The starting design is an antibody Fv docked on the SANTA domain of human Mis18-binding protein 1. It lies across the target's strands, with the first heavy-chain loop reaching toward a helix. Every structure and binding verdict here comes from computation, not experiment.

Target: VQLQEWMIKSINNNTAICVEGKLIDVTNIYWHSNVIIERIEHNKLRTISGNVYILKGMIDQISMKEAGYPNYLIRKFMFGFPENWKE

Starting design: VH: QITLKESGPTLVKPTQTLTLTCTFSGFSLARSRAFVSWIRQPPGKALEWLASIYTKEGKVYNPSLKSRLTVTKDTSKNQVVLTMTNMDPVDTATYYCARMKFFTLYYWGQGTLVTVSS VL: DIQMTQSPSSLSTSVGDRVTITCRASQDISIFVAWYQQKPGKAPKLLIYDANNLQSGVASRFSGSGSGTDFTFTISSLQPEDVATYFCQQTYSPIFTFGQGTKLEIK

In silico complex, binder last:
């Protein structure tokens, strides 16, 4: 699954992360992933259900700010998941 | 403050087409993440999701009603429009529009009751 | 379609009591459940999202739990203003489905 205009959502009291964004396919909809459990590469992630997500482009900074995430977190994930993404 | 308001006819005859408009205040539908759903509720009954619109082209419809529904977004008027064809008395319900936040229906309009009767 | 089966359909209890409402999904939906409160003549109000996350401005007596197929909504100490119908909703699929609702009344 490939996403553009992507952002992160912290869940379970900041113990888990999902990604959401615009599906790069014919549907033109936005949707969300299941819980992320593995960073394969900075832009390549695996969910608890086994699906692989590929993030295209930079994080959607405007949507992250509107959701109330601090600037340091937005910069940390600007180009994908850092190696220390779990915190 | 964000508000949504449904408008349209309150009485529709069987077989007619219903057109409902959801007008947004305090929020621009021109934003990339302006996702809107339509939901209905027959008197005293459960909520039923009808459609969602993510972009002008990106839409999802309730499969049981897909042939009767059309949803469109008019960013210049800051409106989302639902059209439902071939109305029947069983379609009598309160119709709501709602805006998503994290794919959950956080902002709801007050609803509009549509009665389908001859 | 993902079916959401909610129980009980109605409940009558006393102020101060603990209230428990359940939803069962027809398939594994991970944590992707929301709970709504609806008072007579009003639109639904979001209380809980992603199974256990309390929405901003919602009283702390409301809580949720569960994952997979079985989900629970709890009011720790019922207040008079909590008289309403409560709905669960799955947000796992973009084809949204709701539970039938639980009408909560005070004895």
């Amino acid at each position: 699954v490939q996403l553009q205009e992507w952002m992160i959502k912290s869940i379970n009291n900041n113990t888990a992360i999902c990604v959401e964004g615009k599906l790069i396919d014919v549907t033109n909809i936005y949707w969300h992933s299941n819980v992320i459990i593995e960073r394969i590469e900075h832009n390549k992630l695996r969910t608890i259900s086994g699906n692989v997500y590929i993030l295209k482009g930079m994080i959607d900074q405007i949507s992250m700010k509107e959701a109330g995430y601090p600037n340091y977190l937005i910069r940390k994930f600007m180009f994908g998941f850092p190696e220390n993404w779990k915190e | 403050q964000i508000t949504l308001k449904e408008s349209g006819p309150t009485l529709v005859k069987p077989t007619q087409t219903l057109t409902l408009t959801c007008t947004f205040s305090g929020f621009s539908l021109a934003r990339s993440r302006a996702f809107v759903s339509w939901i209905r509720q027959p008197p005293g009954k459960a909520l039923e999701w009808l459609a969602s619109i993510y972009t002008k082209e990106g839409k999802v419809y309730n499969p049981s009603l897909k042939s009767r529904l059309t949803v469109t977004k008019d960013t210049s008027k800051n409106q989302v429009v639902l059209t439902m064809t071939n109305m029947d008395p069983v379609d009598t319900a309160t119709y709501y529009c709602a805006r998503m936040k994290f794919f959950t229906l956080y902002y709801w309009g007050q609803g509009t009751l549509v009665t389908v009767s001859s | 379609d993902i079916q959401m089966t909610q129980s009980p359909s109605s409940l009558s209890t006393s102020v101060g009591d603990r209230v428990t409402i359940t939803c069962r999904a027809s398939q594994d939906i991970s944590i992707f459940v929301a709970w709504y409160q609806q008072k007579p003549g009003k639109a639904p109000k979001l209380l809980i999202y992603d199974a256990n996350n309390l929405q901003s401005g919602v009283a702390s007596r409301f809580s949720g739990s569960g994952s997979g197929t079985d989900f629970t909504f709890t009011i720790s100490s019922l207040q008079p203003e909590d008289v309403a119908t409560y709905f669960c909703q799955q947000t796992y699929s973009p084809i949204f489905t709701f539970g039938q609702g639980t009408k909560l009344e005070i004895k």

H: and L: mark heavy- and light-chain residues, unprefixed residues belong to the target, and numbering is sequential along each chain.

H:F35, H:Y54 and H:F103 gather around Y30, while L:P94 and L:F96 rest against W31. H:F102 covers M7, K9 and E20, and L:F32 covers C18, H32 and N34. Salt bridges join H:R31 to E66, H:R33 to E20 and D60, and L:D50 to K9. This design is the first baseline.

## Variant 1

So here's the deal with H:F35→H + H:Y54→F + L:Y92→L + L:P94→L: it is predicted to bind far worse. The original residues hold I29, Y30 and W31, and the variant finds no reliable pose. Disturbing that patch from both chains may be too much, but no single replacement can be blamed.

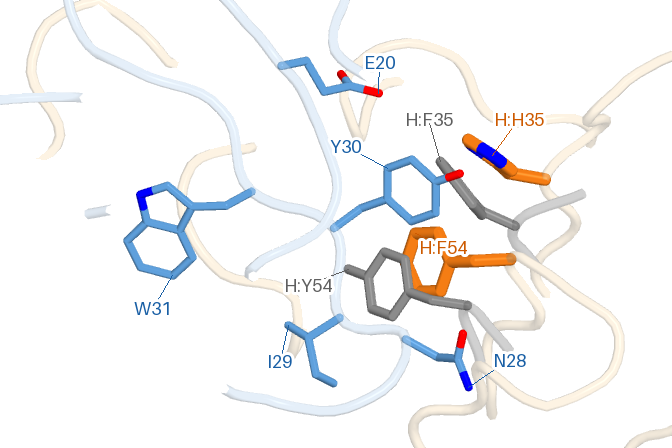
H:Y54→F and H:F35→H near I29, Y30 and W31, with old side chains gray, new ones orange and target residues blue. The close-ups each come from a single predicted structure, whose polar contacts are dashed; the text counts only contacts that most of the models share.

## Variant 2

H:F102→N + L:F32→T + L:N53→L is a large loss for predicted binding. H:F102 spans M7, K9, E20 and A67, whereas asparagine only grazes K9. Threonine similarly gives up L:F32's hold on C18 and H32, and the salt bridge to K9 disappears. The small polar side chains probably leave too much strand surface uncovered for the new leucine on N12 to compensate.

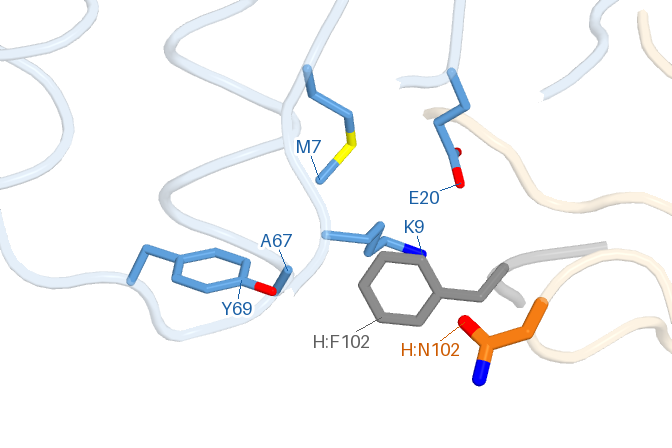
H:F102→N beside M7, K9, E20 and A67.

## Variant 3

Versus the baseline, L:F32→M is probably the weaker binder, going by the prediction. Methionine keeps H32 and N34 but loses C18, and the heavy chain drops hydrogen bonds to S63 and N28. My inference is that a flat ring fits here better than a flexible hydrophobic chain.

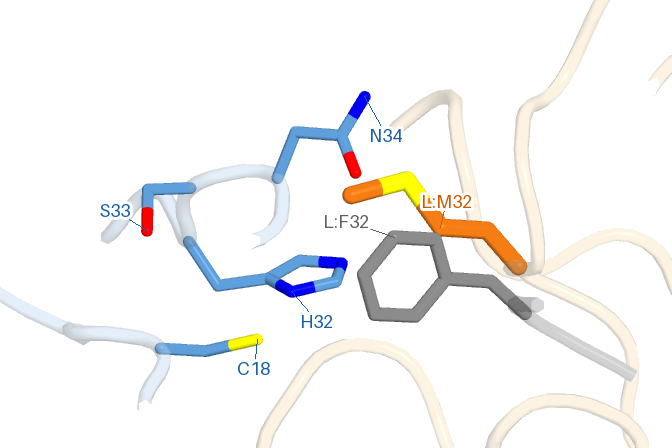
L:F32→M beside C18, H32 and N34.

## Variant 4

The way I see it, H:Y54→L + H:F103→I + L:S93→W + L:P94→W is a major loss for modelled binding. It strips aromatic rings from around Y30 and adds bulk beside W31. No dependable pose emerges, so I can't separate lost packing from crowding.

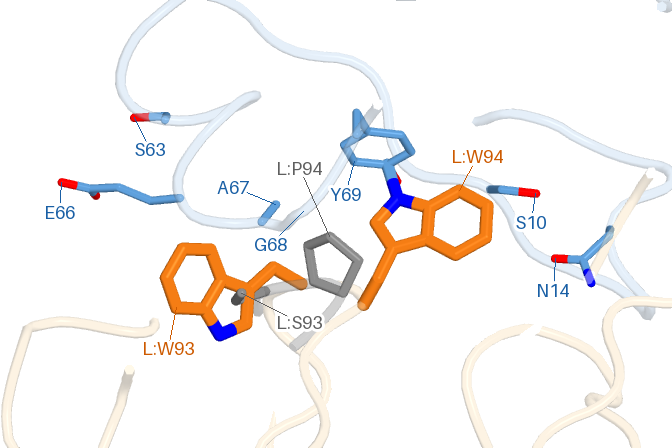
L:P94→W and L:S93→W, with the old binder overlaid on the new pose near S63, E66 and Y69.

## Variant 5

Here's the deal with H:A30→S + H:S32→K + H:V36→A + L:N53→T: it is expected to bind worse. The lysine only brushes E5, D60 and S63, and the other new residues make no lasting contact. Elsewhere, H:R31 loses its salt bridge and H:F102 shifts from M7 toward Y30, W31 and H32. The contacts don't reveal which replacement is responsible.

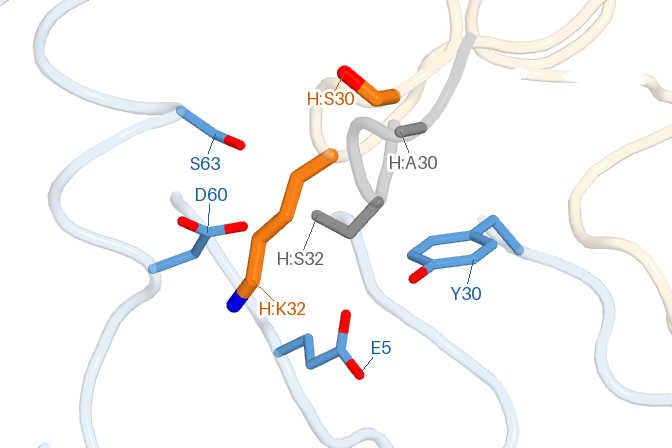
H:S32→K and H:A30→S with E5, Y30, D60 and S63.

## Variant 6

H:Y54→I is a large loss for computed binding. Tyrosine lies against I29 and Y30, and isoleucine alone is enough to leave the pose uncertain. A branched aliphatic side chain presumably cannot reproduce the ring's reach and flat face.

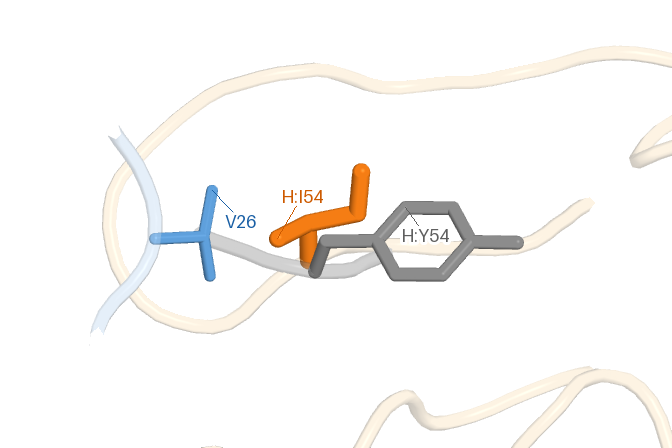
H:Y54→I, with the old binder overlaid on the new pose near V26.

## Variant 7

Against the baseline, H:S32→F is predicted to be about as good a binder. Serine skims E5, Y30 and D60, while phenylalanine settles on I62 in the helix. That gain may be offset by H:F102 leaving M7 and E20 and H:T55 losing its hydrogen bond to N28. The replacement is not kept.

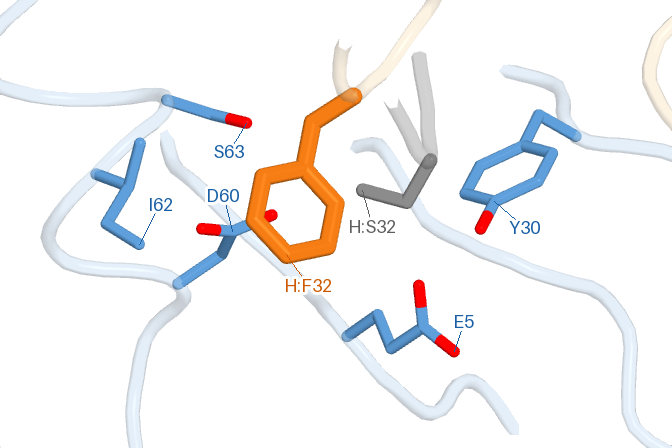
H:S32→F among E5, Y30, D60 and I62.

## Variant 8

As I read it, H:R31→N + L:S93→L + L:P94→I is a non-event for predicted binding. The E66 salt bridge goes, leucine makes no steady contact, and isoleucine keeps proline's contact with W31 but not I29. The bridge looks dispensable, although new heavy-chain packing on T27 and N28 may mask a cost. The starting design remains the baseline.

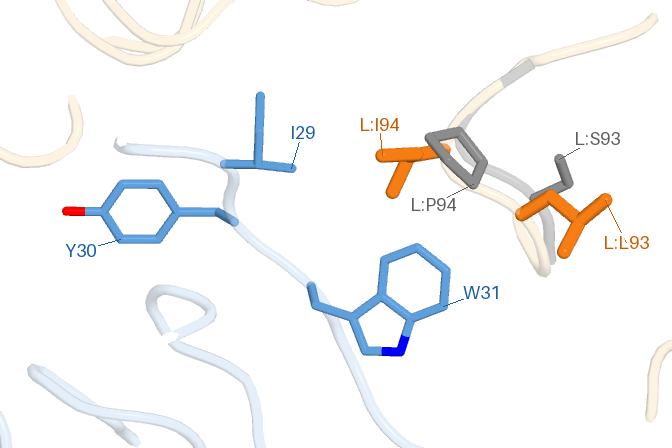
L:P94→I and L:S93→L near I29, Y30 and W31.

## Variant 9

So here's the deal with H:S32→R: it is predicted to bind slightly better. Where serine hardly reaches the target, arginine forms salt bridges with E5 and D60 and leans on I62. Its charged tip and long stem seem well matched to acidic residues beside a hydrophobic one. This becomes the baseline.

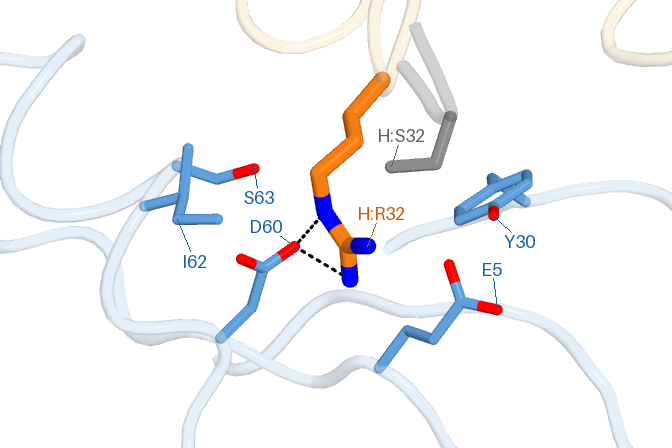
H:S32→R among E5, D60, I62 and S63.

## Variant 10

H:F35→H + H:K56→W + H:L105→F is a gain for modelled binding. H:K56 has no stable contact, but tryptophan hydrogen-bonds to E5 and spreads over E5, G21, K22, N28, I29 and Y30. Histidine preserves the packing on Y30, and H:105 stays off the target. H:F102 trades M7 for C18 and H32, while H:R33 releases E20 and Y30.

The surface covered by tryptophan is a plausible explanation, though this variant doesn't isolate it. All three replacements carry forward.

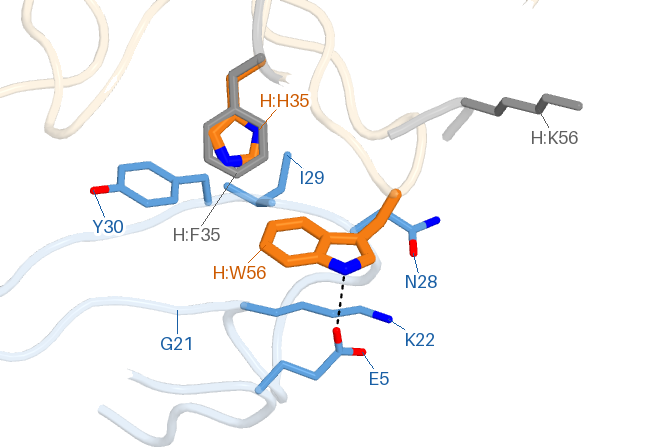
H:K56→W and H:F35→H, with the old binder overlaid on the new pose near E5, K22, N28 and Y30.

## Variant 11

Versus the baseline, H:Y54→F + L:N52→T + L:N53→T + L:I95→P is probably a slightly stronger binder, as computed. Phenylalanine keeps tyrosine's packing on I29 and Y30, suggesting that the ring matters more than the hydroxyl. The replaced light-chain residues make little or no contact before or after, though L:S93 now rests on W31, perhaps because proline reshapes its loop.

The credit can't be divided, and all four join the baseline. It now includes both heavy-chain replacements from variant 1, so that loss probably reflects the light-chain changes or the different background.

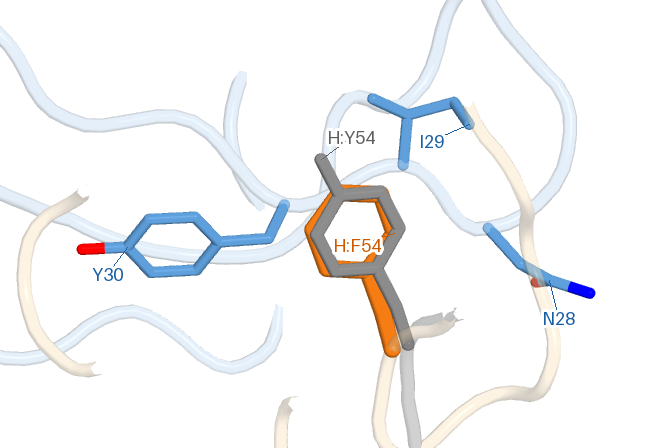
H:Y54→F beside N28, I29 and Y30.

## Variant 12

The way I see it, H:K59→P + H:F103→V + L:T53→K is a severe loss for predicted binding. H:F103 lies across Y30, W31 and H32, while the other original residues merely graze the target. The variant has no trustworthy pose. Valine may be too small for that central spot, but proline could also distort the second heavy-chain loop.

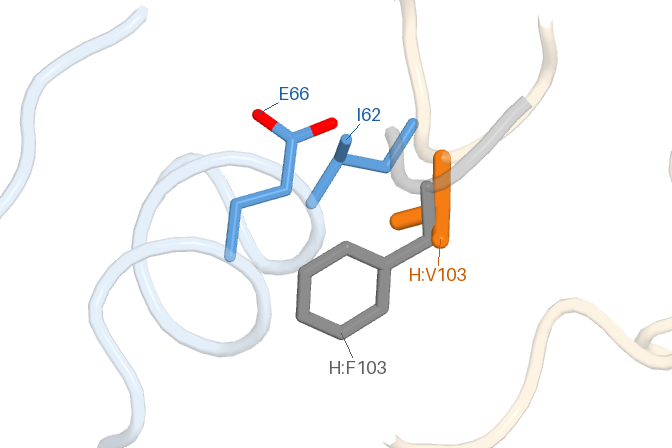
H:F103→V, with the old binder overlaid on the new pose near I62 and E66.

## Variant 13

Here's the deal with H:R32→K + H:H35→F + H:F54→Y + H:W56→K: it is expected to bind far worse. Lysine at H:32 loses I62 but still pairs with E5 and D60, and the rings at H:35 and H:54 keep their partners. Lysine at H:56 gives up tryptophan's whole footprint, making it my main suspect. The baseline stands.

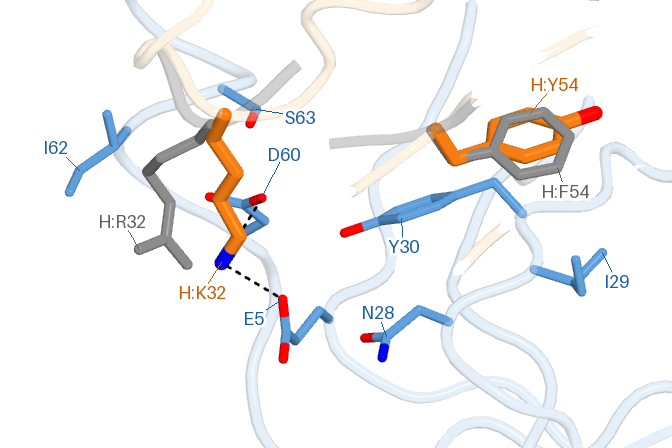
H:R32→K and H:F54→Y with E5, I29, Y30 and D60.

## Variant 14

H:R32→K + H:W56→K + H:F103→Y is a loss for computed binding. The tryptophan contacts vanish again, and H:32 keeps only its salt bridge to E5. Tyrosine at H:103 gains a hydrogen bond to the Y30 backbone but leaves W31. This fits an important role for H:W56, without isolating it.

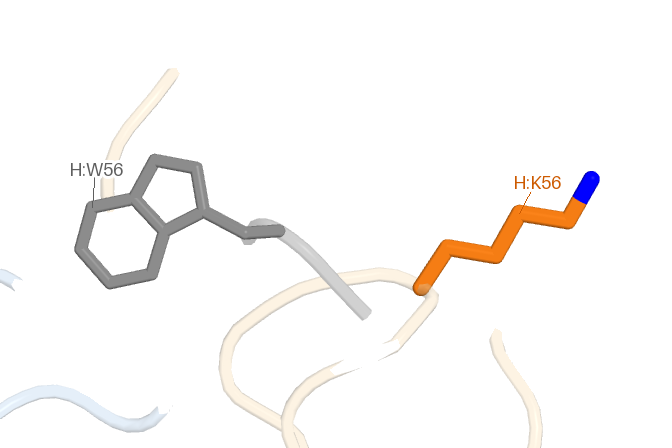
H:W56→K, with the old binder overlaid on the new pose and no target residue close enough to draw.

## Variant 15

Compared with the baseline, H:R33→Q + H:V60→W + H:F102→W + L:D50→M is predicted to be a much weaker binder. It removes the charges that pair with D60 and K9, and enlarges side chains already seated on I29 and on K9, C18, E20 and H32. Without a credible pose, lost charge pairing and crowding both remain possible causes.

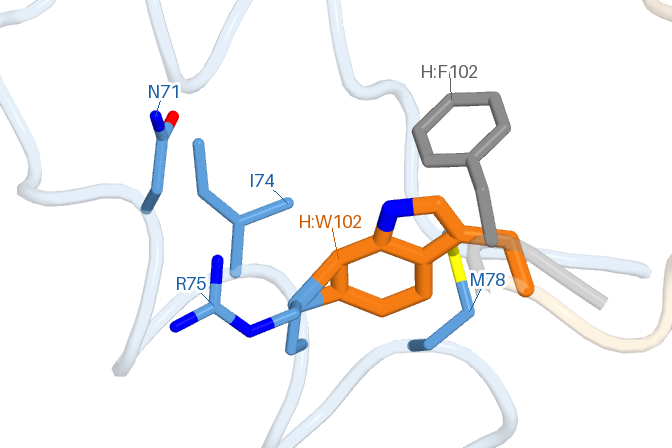
H:F102→W, with the old binder overlaid on the new pose near N71, I74, R75 and M78.

## Variant 16

To my eye, H:R32→K is a non-event for modelled binding. Lysine loses the salt bridge to E5 but retains D60 and I62, while L:I31 picks up V35. Either long positive side chain apparently serves in this background, which points to the other replacements for the losses in variants 13 and 14. Arginine stays.

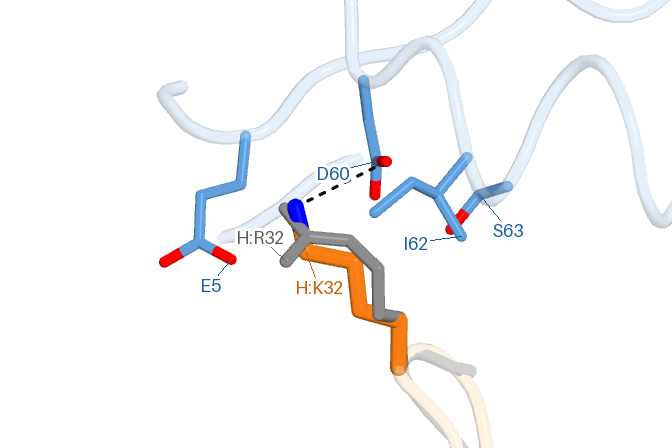
H:R32→K among E5, D60, I62 and S63.

## The resulting design

The best design is variant 11, predicted to bind far better than the start, with a confidently modelled interface. It carries H:S32→R + H:F35→H + H:Y54→F + H:K56→W + H:L105→F + L:N52→T + L:N53→T + L:I95→P.

Final design: VH: QITLKESGPTLVKPTQTLTLTCTFSGFSLARRRAHVSWIRQPPGKALEWLASIFTWEGKVYNPSLKSRLTVTKDTSKNQVVLTMTNMDPVDTATYYCARMKFFTFYYWGQGTLVTVSS VL: DIQMTQSPSSLSTSVGDRVTITCRASQDISIFVAWYQQKPGKAPKLLIYDATTLQSGVASRFSGSGSGTDFTFTISSLQPEDVATYFCQQTYSPPFTFGQGTKLEIK

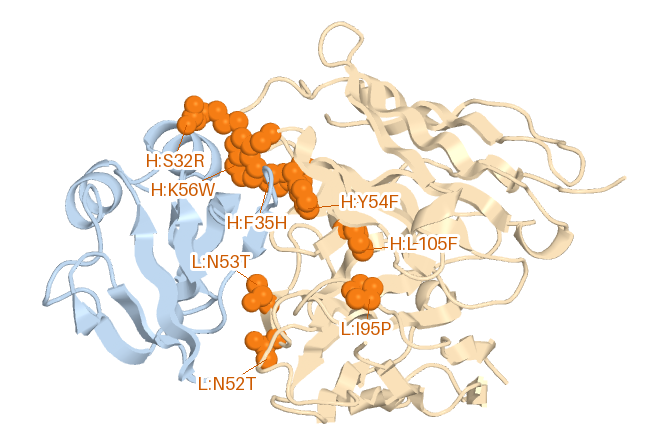
The whole final complex, with the target pale blue, the binder pale orange and side chains that differ from the start as orange spheres.

## What this target wants

The predictions favor aromatic coverage of the stretch from I29 to H32 and the neighboring strands. Single replacements make the clearest case for rings at H:54, where tyrosine or phenylalanine serves, and at L:32. Combined replacements also support tryptophan at H:56 and phenylalanine at H:102 and H:103.

Around that core, they favor complementary charge: a long positive side chain at H:32 facing D60 and I62, with H:R33 and L:D50 retained against D60 and K9. Arginine is the safer choice at H:32, since lysine barely engages in variant 5. The salt bridge to E66 appears optional.

Avoid exchanging the core rings for aliphatic or small polar side chains, and be wary of adding bulk where the packing is already in place. The tryptophan that the predictions favor sits at a position that starts with no steady contact and has target surface within reach.